# Mutating a nanobody against a Pseudomonas ester cyclase

Target, ester cyclase from Pseudomonas: MTDQHRTLIQEWADSWSTPSKQRFLEIFSSDCRYEDVAAGQLMRGKHELGDFFDLIREALPDFKVVSDLISLGEYGGTIQWHMTGTHRGELFGYPATAREIRVRGVCVIGIQGDEIVECTDYYDMKTFYCQLGFDSN

Starting nanobody, numbered sequentially along the chain: EVQLVESGGGLVQPGGSLRLSCAASGGTSRINVFGWFRQAPGKEREFVAAIRVSLGITAYADSVKGRFTISADNSKNTAYLQMNSLKPEDTAVYYCAKVRRWRYSDWGQGTLVTVSS

In silico complex, binder last:
């Protein structure tokens, strides 16, 4: 059970790091809830989540999520990660900058059976914007 | 559905200033990003500035940095573009836009800015 949860949580990072939308979506339940807290985006179900995946891959074609530490619980776990990529397309209303990012974060993952049912992703949006060359007012 | 109404355009001499306003009504969104774009005759629409209201994070096109300032008043659901040191090259129809999910999907009708002697 815990080994299965660790494998599924690791696959969350690995599947984000490839261009395969099918591989990414197949680890989620059909009624999954996925929140990117820093971006202010909440996706319900695979259709909305797939659209979000496409947005990220279009904006950051070389996007990677690297697992740094997985902490397991009875009903899922957390993953500390860092993401990398090059900003090649419009992202959340901001035009491409050609700049690279390296940003740390954590995702809280809920699991039922062999599927992810809930994912809540936290990261430092100010560092992200600063790396892209944007400023605070 | 979000409706956007721009105001504040007009004729101004080079070196002058104008302040554009964009009032938004209707709809709600977790992300609250306003953008300003402009389109000169015979040219494609281009990005001018953006602000994520809750965070105060701004971006500017290189051609306007240091001269234009985007701001917002969340209580009025309004964004502003303060345009200083205006040049003839700034002549365009200026459009306000708002991100609904993760792309600009709501656009105003535009307000004309003419910079001429």
């Amino acid at each position: 059970m815990t080994d299965q949860h660790r494998t599924l949580i690791q696959e969350w990072a690995d599947s984000w790091s490839t261009p395969s939308k099918q591989r990414f979506l197949e680890i989620f339940s059909s009624d999954c809830r996925y929140e990117d807290v820093a971006a202010g985006q909440l996706m319900r179900g695979k259709h909305e989540l797939g659209d979000f995946f496409d947005l990220i891959r279009e904006a950051l074609p070389d996007f990677k999520v690297v697992s740094d530490l997985i902490s397991l619980g009875e009903y899922g776990g957390t993953i500390q990660w860092h993401m990398t990529g090059t900003h090649r397309g419009e992202l959340f209303g901001y035009p491409a900058t050609a700049r690279e990012i390296r940003v740390r974060g954590v995702c809280v993952i809920g699991i039922q059976g062999d599927e992810i049912v809930e994912c809540t992703d936290y990261y430092d949006m100010k560092t992200f914007y600063c790396q892209l060359g944007f400023d605070s007012n | 559905e979000v409706q956007l109404v721009e105001s504040g355009g007009g004729l101004v001499q080079p070196g002058g200033s104008l302040r554009l306003s964009c009032a938004a009504s209707g709809g709600t969104s977790r992300i609250n990003v306003f953008g300003w774009f402009r389109q000169a005759p015979g040219k494609e629409r281009e990005f001018v500035a953006a602000i994520r209201v809750s965070l105060g994070i701004t971006a500017y096109a290189d051609s306007v940095k240091g001269r234009f300032t985007i701001s917002a008043d969340n209580s009025k659901n309004t964004a502003y573009l303060q345009m200083n040191s205006l040049k003839p090259e700034d002549t365009a129809v200026y459009y306000c836009a708002k991100v609904r999910r993760w792309r600009y999907s709501d656009w105003g009708q535009g307000t004309l800015v003419t910079v001429s002697s």

Every structure and effect reported here comes from a computer model's assessment of the interface, not from measurement.

## 1. V33I + G56S

The nanobody's Val33, in CDR1, grazes target Phe92 and Tyr94, while Gly56, in CDR2, makes a backbone hydrogen bond with target Asn137. Predicted binding is essentially unchanged, so the starting design remains the current lead. Ile33 packs on Tyr94, and Ser56 keeps the bond and leans on Asn137. Lost packing by the nanobody's Ile31 and Ile57 may offset these additions.

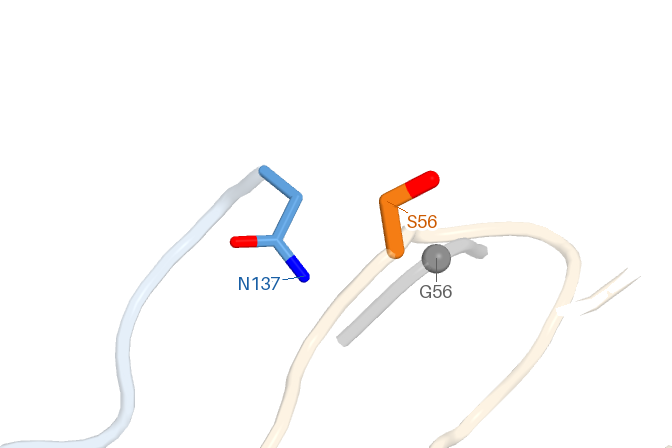
G56S beside target Asn137, with the old side chain in gray, the new one in orange and target residues in blue. The close-ups each come from a single predicted structure, whose polar contacts are dashed; only those that persist from model to model count as bonds in the text.

## 2. I51L + I57V

In CDR2, Ile51 only brushes target Tyr94 and Asn137. Ile57 hydrogen-bonds to Tyr94 through its backbone and packs against target Tyr94, Tyr129 and Ser136.

This mutant is predicted to bind more tightly and becomes the current lead. Leu51 stays peripheral, while Val57 keeps the bond and trades Ser136 for target Phe134. In CDR1, Ile31 shifts from target Phe92 to Ala39 and Gly40. The shorter valine may fit better among the aromatic rings, though neither mutation is tested alone.

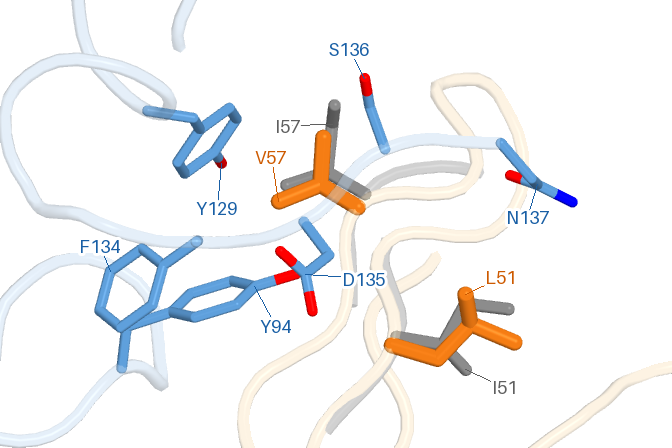
I57V and I51L with target Tyr94, Tyr129 and the stretch from Phe134 to Asn137.

## 3. R52L + G56F + Y104W

Arg52, in CDR2, hydrogen-bonds to target Ala38, Tyr94 and Tyr129 and lies against both tyrosines. Gly56 bonds to target Asn137, and Tyr104, in CDR3, rests on target Gly93 and bonds to its backbone.

The result is a large predicted loss, with no reliable model of the complex. Leucine cannot make arginine's side-chain hydrogen bonds, and phenylalanine may crowd the glycine site, but the cause cannot be assigned.

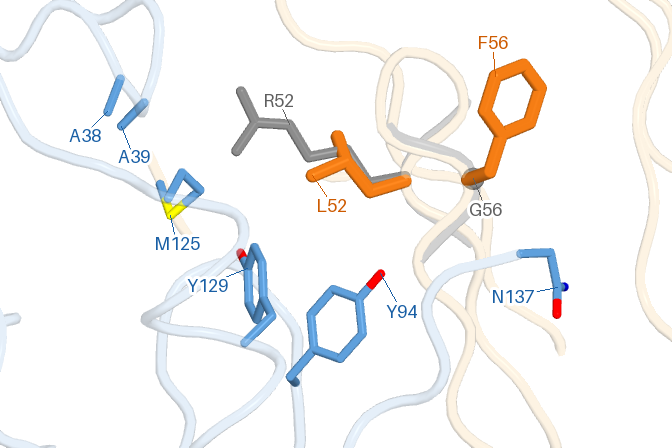
R52L and G56F with target residues including Ala38, Tyr94, Tyr129 and Asn137.

## 4. W102Q

Trp102, in CDR3, sits against target Gln41, Asp51, Phe52, Leu55 and Phe92. Swapping it for glutamine leaves predicted binding about level, and the current lead stands.

Gln102 still reaches Gln41, Leu55 and Phe92, and adds a hydrogen bond to Gln41. The nanobody's neighboring Arg101 loses its hydrogen bonds and salt bridge, while Arg103 gains packing on target Leu55. The loop seems able to redistribute its contacts without needing a large ring here.

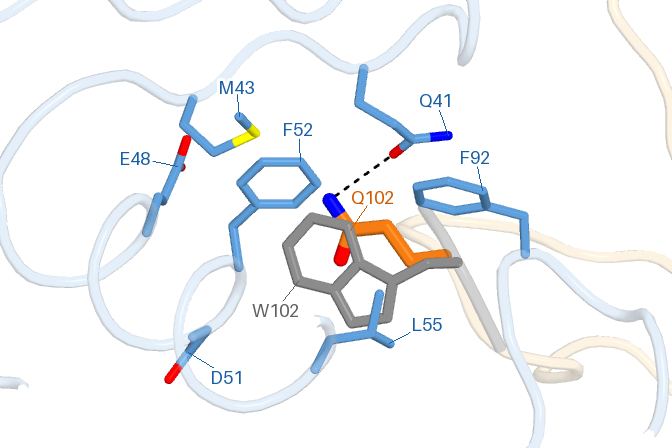
W102Q among target residues including Gln41, Phe52, Leu55 and Phe92.

## 5. T58K + W102Y

Thr58, in CDR2, pairs its backbone with that of target Asp135, and Trp102 covers the patch around target Phe52 and Leu55. There is no clear predicted gain or loss, and neither mutation is kept.

Lys58 preserves the backbone bond, which needs no particular side chain, but forms no salt bridge with the aspartate. Tyr102 retains all of tryptophan's partners except target Asp51, which probably makes it an adequate substitute.

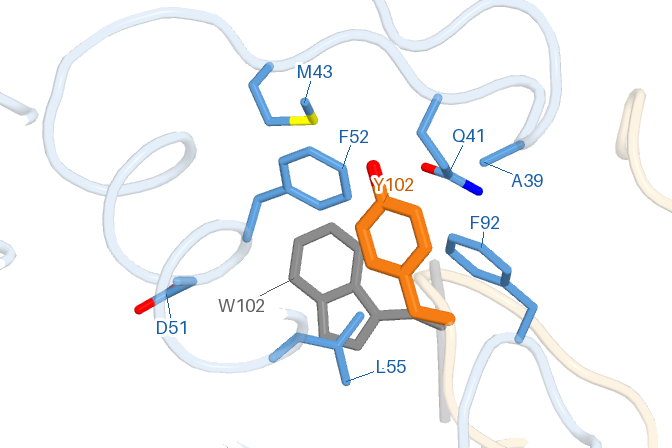
W102Y with target residues including Gln41, Asp51, Phe52, Leu55 and Phe92.

## 6. R52E + A59L

Arg52 links target Ala38, Tyr94 and Tyr129, while Ala59, also in CDR2, tucks against target Tyr94 and Phe134. Predicted binding is much weaker.

Glu52 keeps only packing on Tyr129, and Leu59 only packing on Phe134. The nanobody's Val57 also lets go of Tyr94. CDR2 thus loses much of its hold on that tyrosine, which could reflect the charge reversal, the added bulk or both.

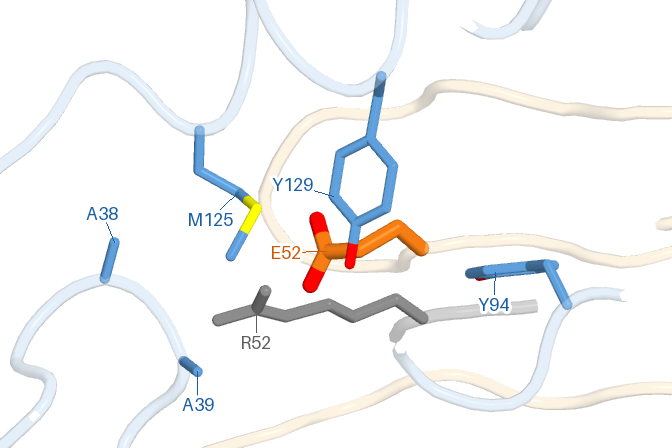
R52E with target Ala38, Ala39, Tyr94, Met125 and Tyr129.

## 7. Y104G

Tyr104 has a single partner, target Gly93, which it both packs against and hydrogen-bonds to. Removing its side chain brings a large predicted loss.

Gly104 makes no lasting contact, and the nanobody's Trp102 comes away from target Phe52, Leu55 and Phe92. The tyrosine probably anchors CDR3, and flexible glycine may loosen the loop further. A residue with one partner can still matter greatly.

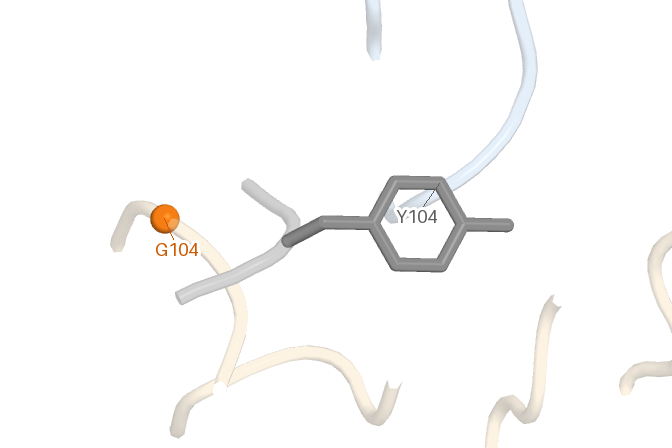
Y104G, with the old binder laid onto the new pose and no target residue near enough to draw.

## 8. L51I + V57Q + R101V

Leu51 grazes target Tyr94, and Val57 nestles among target Tyr94, Tyr129 and Phe134. Arg101, in CDR3, hydrogen-bonds to target Gln41 and Leu42 and forms a salt bridge with target Glu48.

This mutant is predicted to bind far more weakly, and its placement on the target is uncertain. Polar glutamine may suit the aromatic cluster poorly. Valine cannot replace the salt bridge either, although mutant 4 loses that contact at no evident cost.

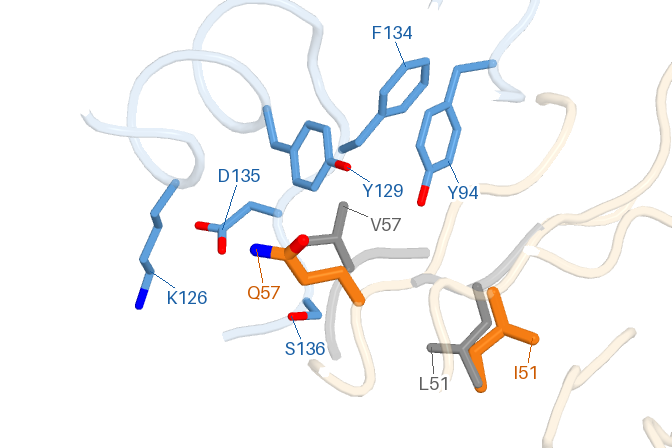
V57Q and L51I with target residues including Tyr94, Tyr129 and Phe134.

## 9. L55F + V57A

The nanobody's Leu55, in CDR2, lies on the target helix at Met125 and Tyr129, and Val57 contacts target Tyr94, Tyr129 and Phe134. The pair gives a predicted loss.

Phe55 finds no new partners. Ala57 keeps the backbone bond but packs only on Tyr129, and the nanobody's Arg52 no longer lies against Tyr94. Alanine may be too small to fill the space between the rings, though Phe55 could also contribute.

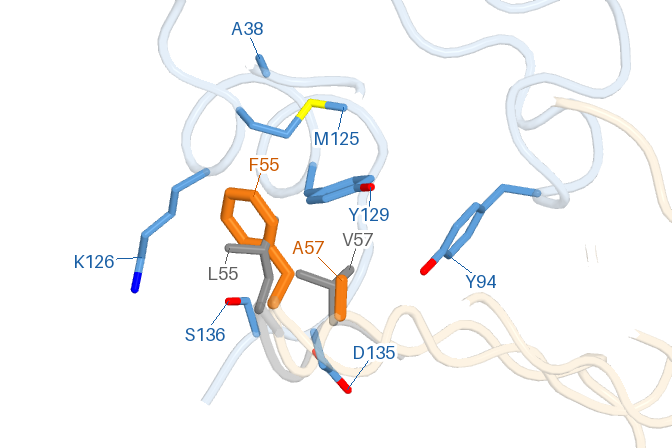
V57A and L55F with target residues including Tyr94, Met125, Lys126 and Tyr129.

## 10. I31L + W102F + Y104W

Ile31 touches target Ala39 and Gly40, Trp102 occupies the patch around target Phe52, and Tyr104 holds target Gly93. Predicted binding is weaker than for the current lead.

Leu31 keeps only Ala39, Phe102 exchanges target Asp51 for Met43, and Trp104 preserves both interactions with Gly93. The nanobody's Arg101 loses its bond to target Gln41. These modest shifts do not clearly explain the loss.

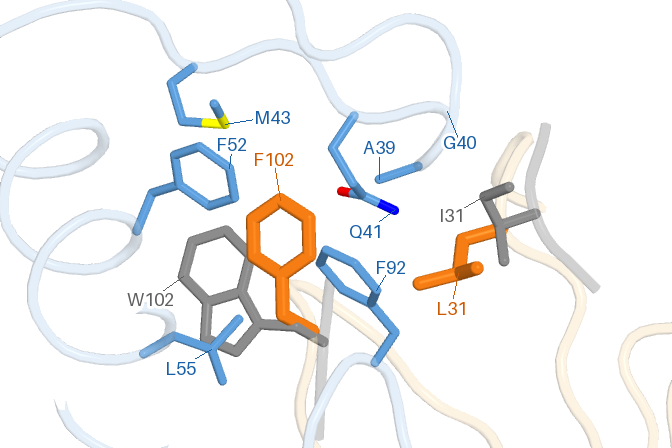
W102F and I31L with target residues including Ala39, Gly40, Met43, Phe52 and Phe92.

## 11. I31F + L51I + W102F

Ile31 rests on target Ala39 and Gly40, Leu51 skims target Tyr94, and Trp102 sits by target Phe52. The predicted effect is neutral, so the current lead stays.

Phe31 reaches target Ala39, Gln41 and Phe92, while Ile51 remains marginal. Phe102 makes the same contacts as in mutant 10, and Arg101 again loses its bond to Gln41. Those shared changes are therefore unlikely to explain that mutant's loss by themselves.

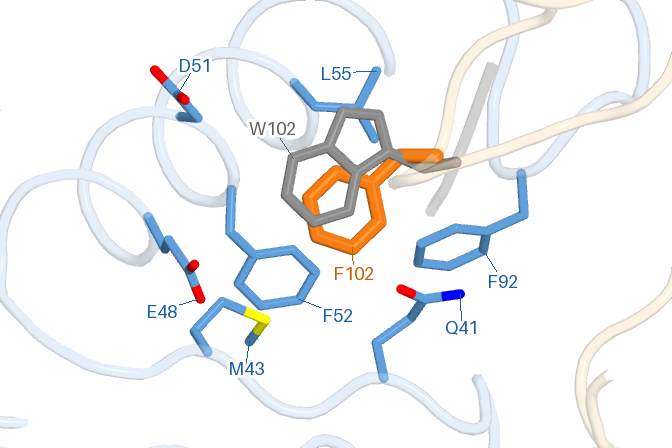
W102F among target residues including Gln41, Met43, Phe52, Leu55 and Phe92.

## 12. I31L

Ile31, packed on target Ala39 and Gly40, is now the only residue changed. Leucine gives a predicted gain, and this mutant becomes the current lead.

Leu31 packs on target Phe92 instead. Three other nanobody residues gain packing on the target: Arg30 on Gly40, Val33 on Tyr94 and Tyr104 on Glu90. Moving the side chain's branch outward may help CDR1 settle. Mutant 10 also carries I31L, so its loss probably involves Y104W or the combination.

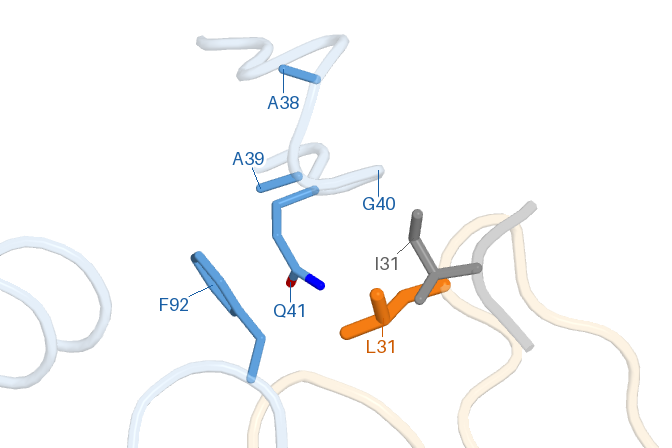
I31L with target Ala38, Ala39, Gly40, Gln41 and Phe92.

## 13. F34Y + L51I + S105G

Phe34 in CDR1 and Ser105 in CDR3 have no persistent contact with the target, and Leu51 only skims target Tyr94. Predicted binding is stronger, and all three mutations enter the current lead, returning position 51 to isoleucine.

Tyr34 and Gly105 also stay off the target, and Ile51 remains peripheral. The contacts do not explain the gain, which might come from subtle changes in loop shape.

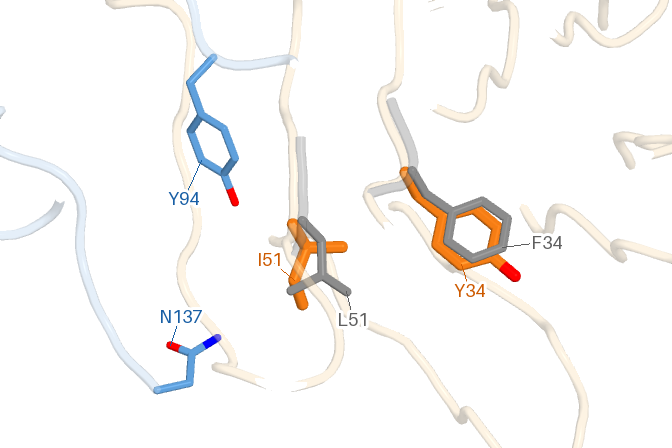
L51I and F34Y with target Tyr94 and Asn137.

## 14. L31V + Y104Q

Leu31 packs on target Phe92, and Tyr104 holds the adjacent target Gly93. A large predicted loss follows, and the model finds no dependable binding arrangement.

Valine shortens the reach toward Phe92, while glutamine removes the ring beside Gly93. Mutant 7 makes the missing tyrosine a plausible cause, but this pair does not isolate it.

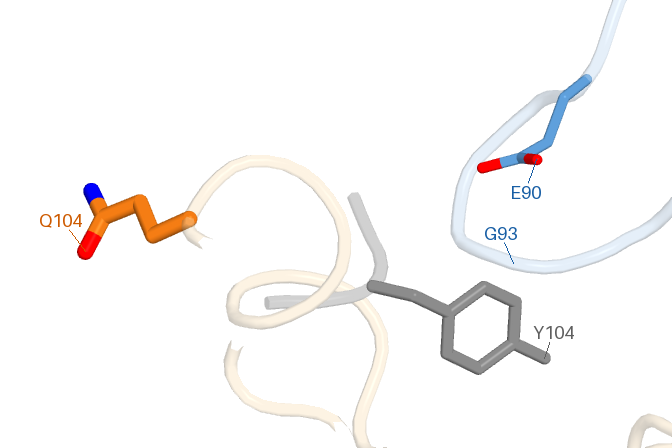
Y104Q with target Glu90 and Gly93, the mutant laid onto the earlier design's pose.

## 15. A59L

Ala59 fits against target Tyr94 and Phe134. With leucine there, the nanobody is predicted to bind much more weakly.

Leu59 keeps both partners and adds target Pro95, yet the nanobody's Arg52 and Val57 stop packing on Tyr94, and its Leu55 leaves target Lys126. The larger side chain probably wedges CDR2 out of position. A59L alone could therefore account for the loss in mutant 6, leaving the effect of R52E unresolved.

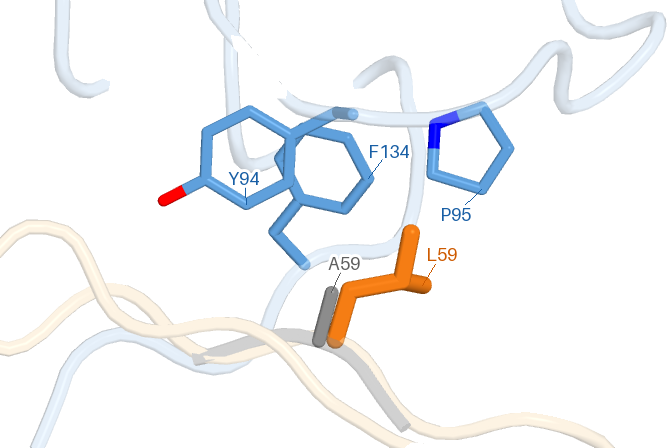
A59L with target Tyr94, Pro95 and Phe134.

## The final design and what the target favors

Mutant 13 is the best overall. It differs from the start by I31L, F34Y, I57V and S105G, and is predicted to bind far more tightly, with a confidently modelled interface.

Final nanobody: EVQLVESGGGLVQPGGSLRLSCAASGGTSRLNVYGWFRQAPGKEREFVAAIRVSLGVTAYADSVKGRFTISADNSKNTAYLQMNSLKPEDTAVYYCAKVRRWRYGDWGQGTLVTVSS

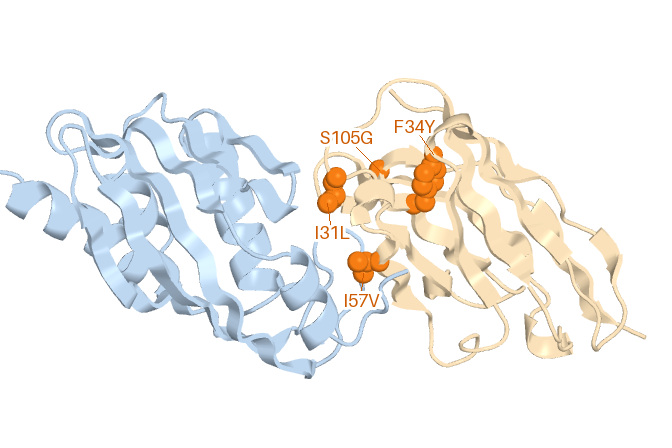
The final complex, with the target in pale blue, the nanobody in pale orange and side chains that differ from the start as orange spheres.

The predictions favor a close hydrophobic fit around the target loop from Phe92 to Pro95 and the helix bearing Tyr129. On the nanobody, that means leucine at 31, a compact branched residue such as valine at 57, alanine at 59, and tyrosine at 104 to hold target Gly93. Arg52 bridges target Ala38, Tyr94 and Tyr129 and appears worth keeping, though it is never changed alone.

At the edges, the backbones of nanobody residues 56 and 58 pair with target Asn137 and Asp135. The nanobody's Arg30, Arg101 and Arg103 form salt bridges with target Glu35, Glu48 and Glu58, respectively. Position 102 is permissive, accepting glutamine and apparently tyrosine or phenylalanine in place of tryptophan.

The predictions argue most clearly against enlarging Ala59 or stripping the ring from Tyr104 and, less certainly, against a very small or polar residue at 57. They favor side chains that let their neighbors stay seated on the target over those that merely add contacts.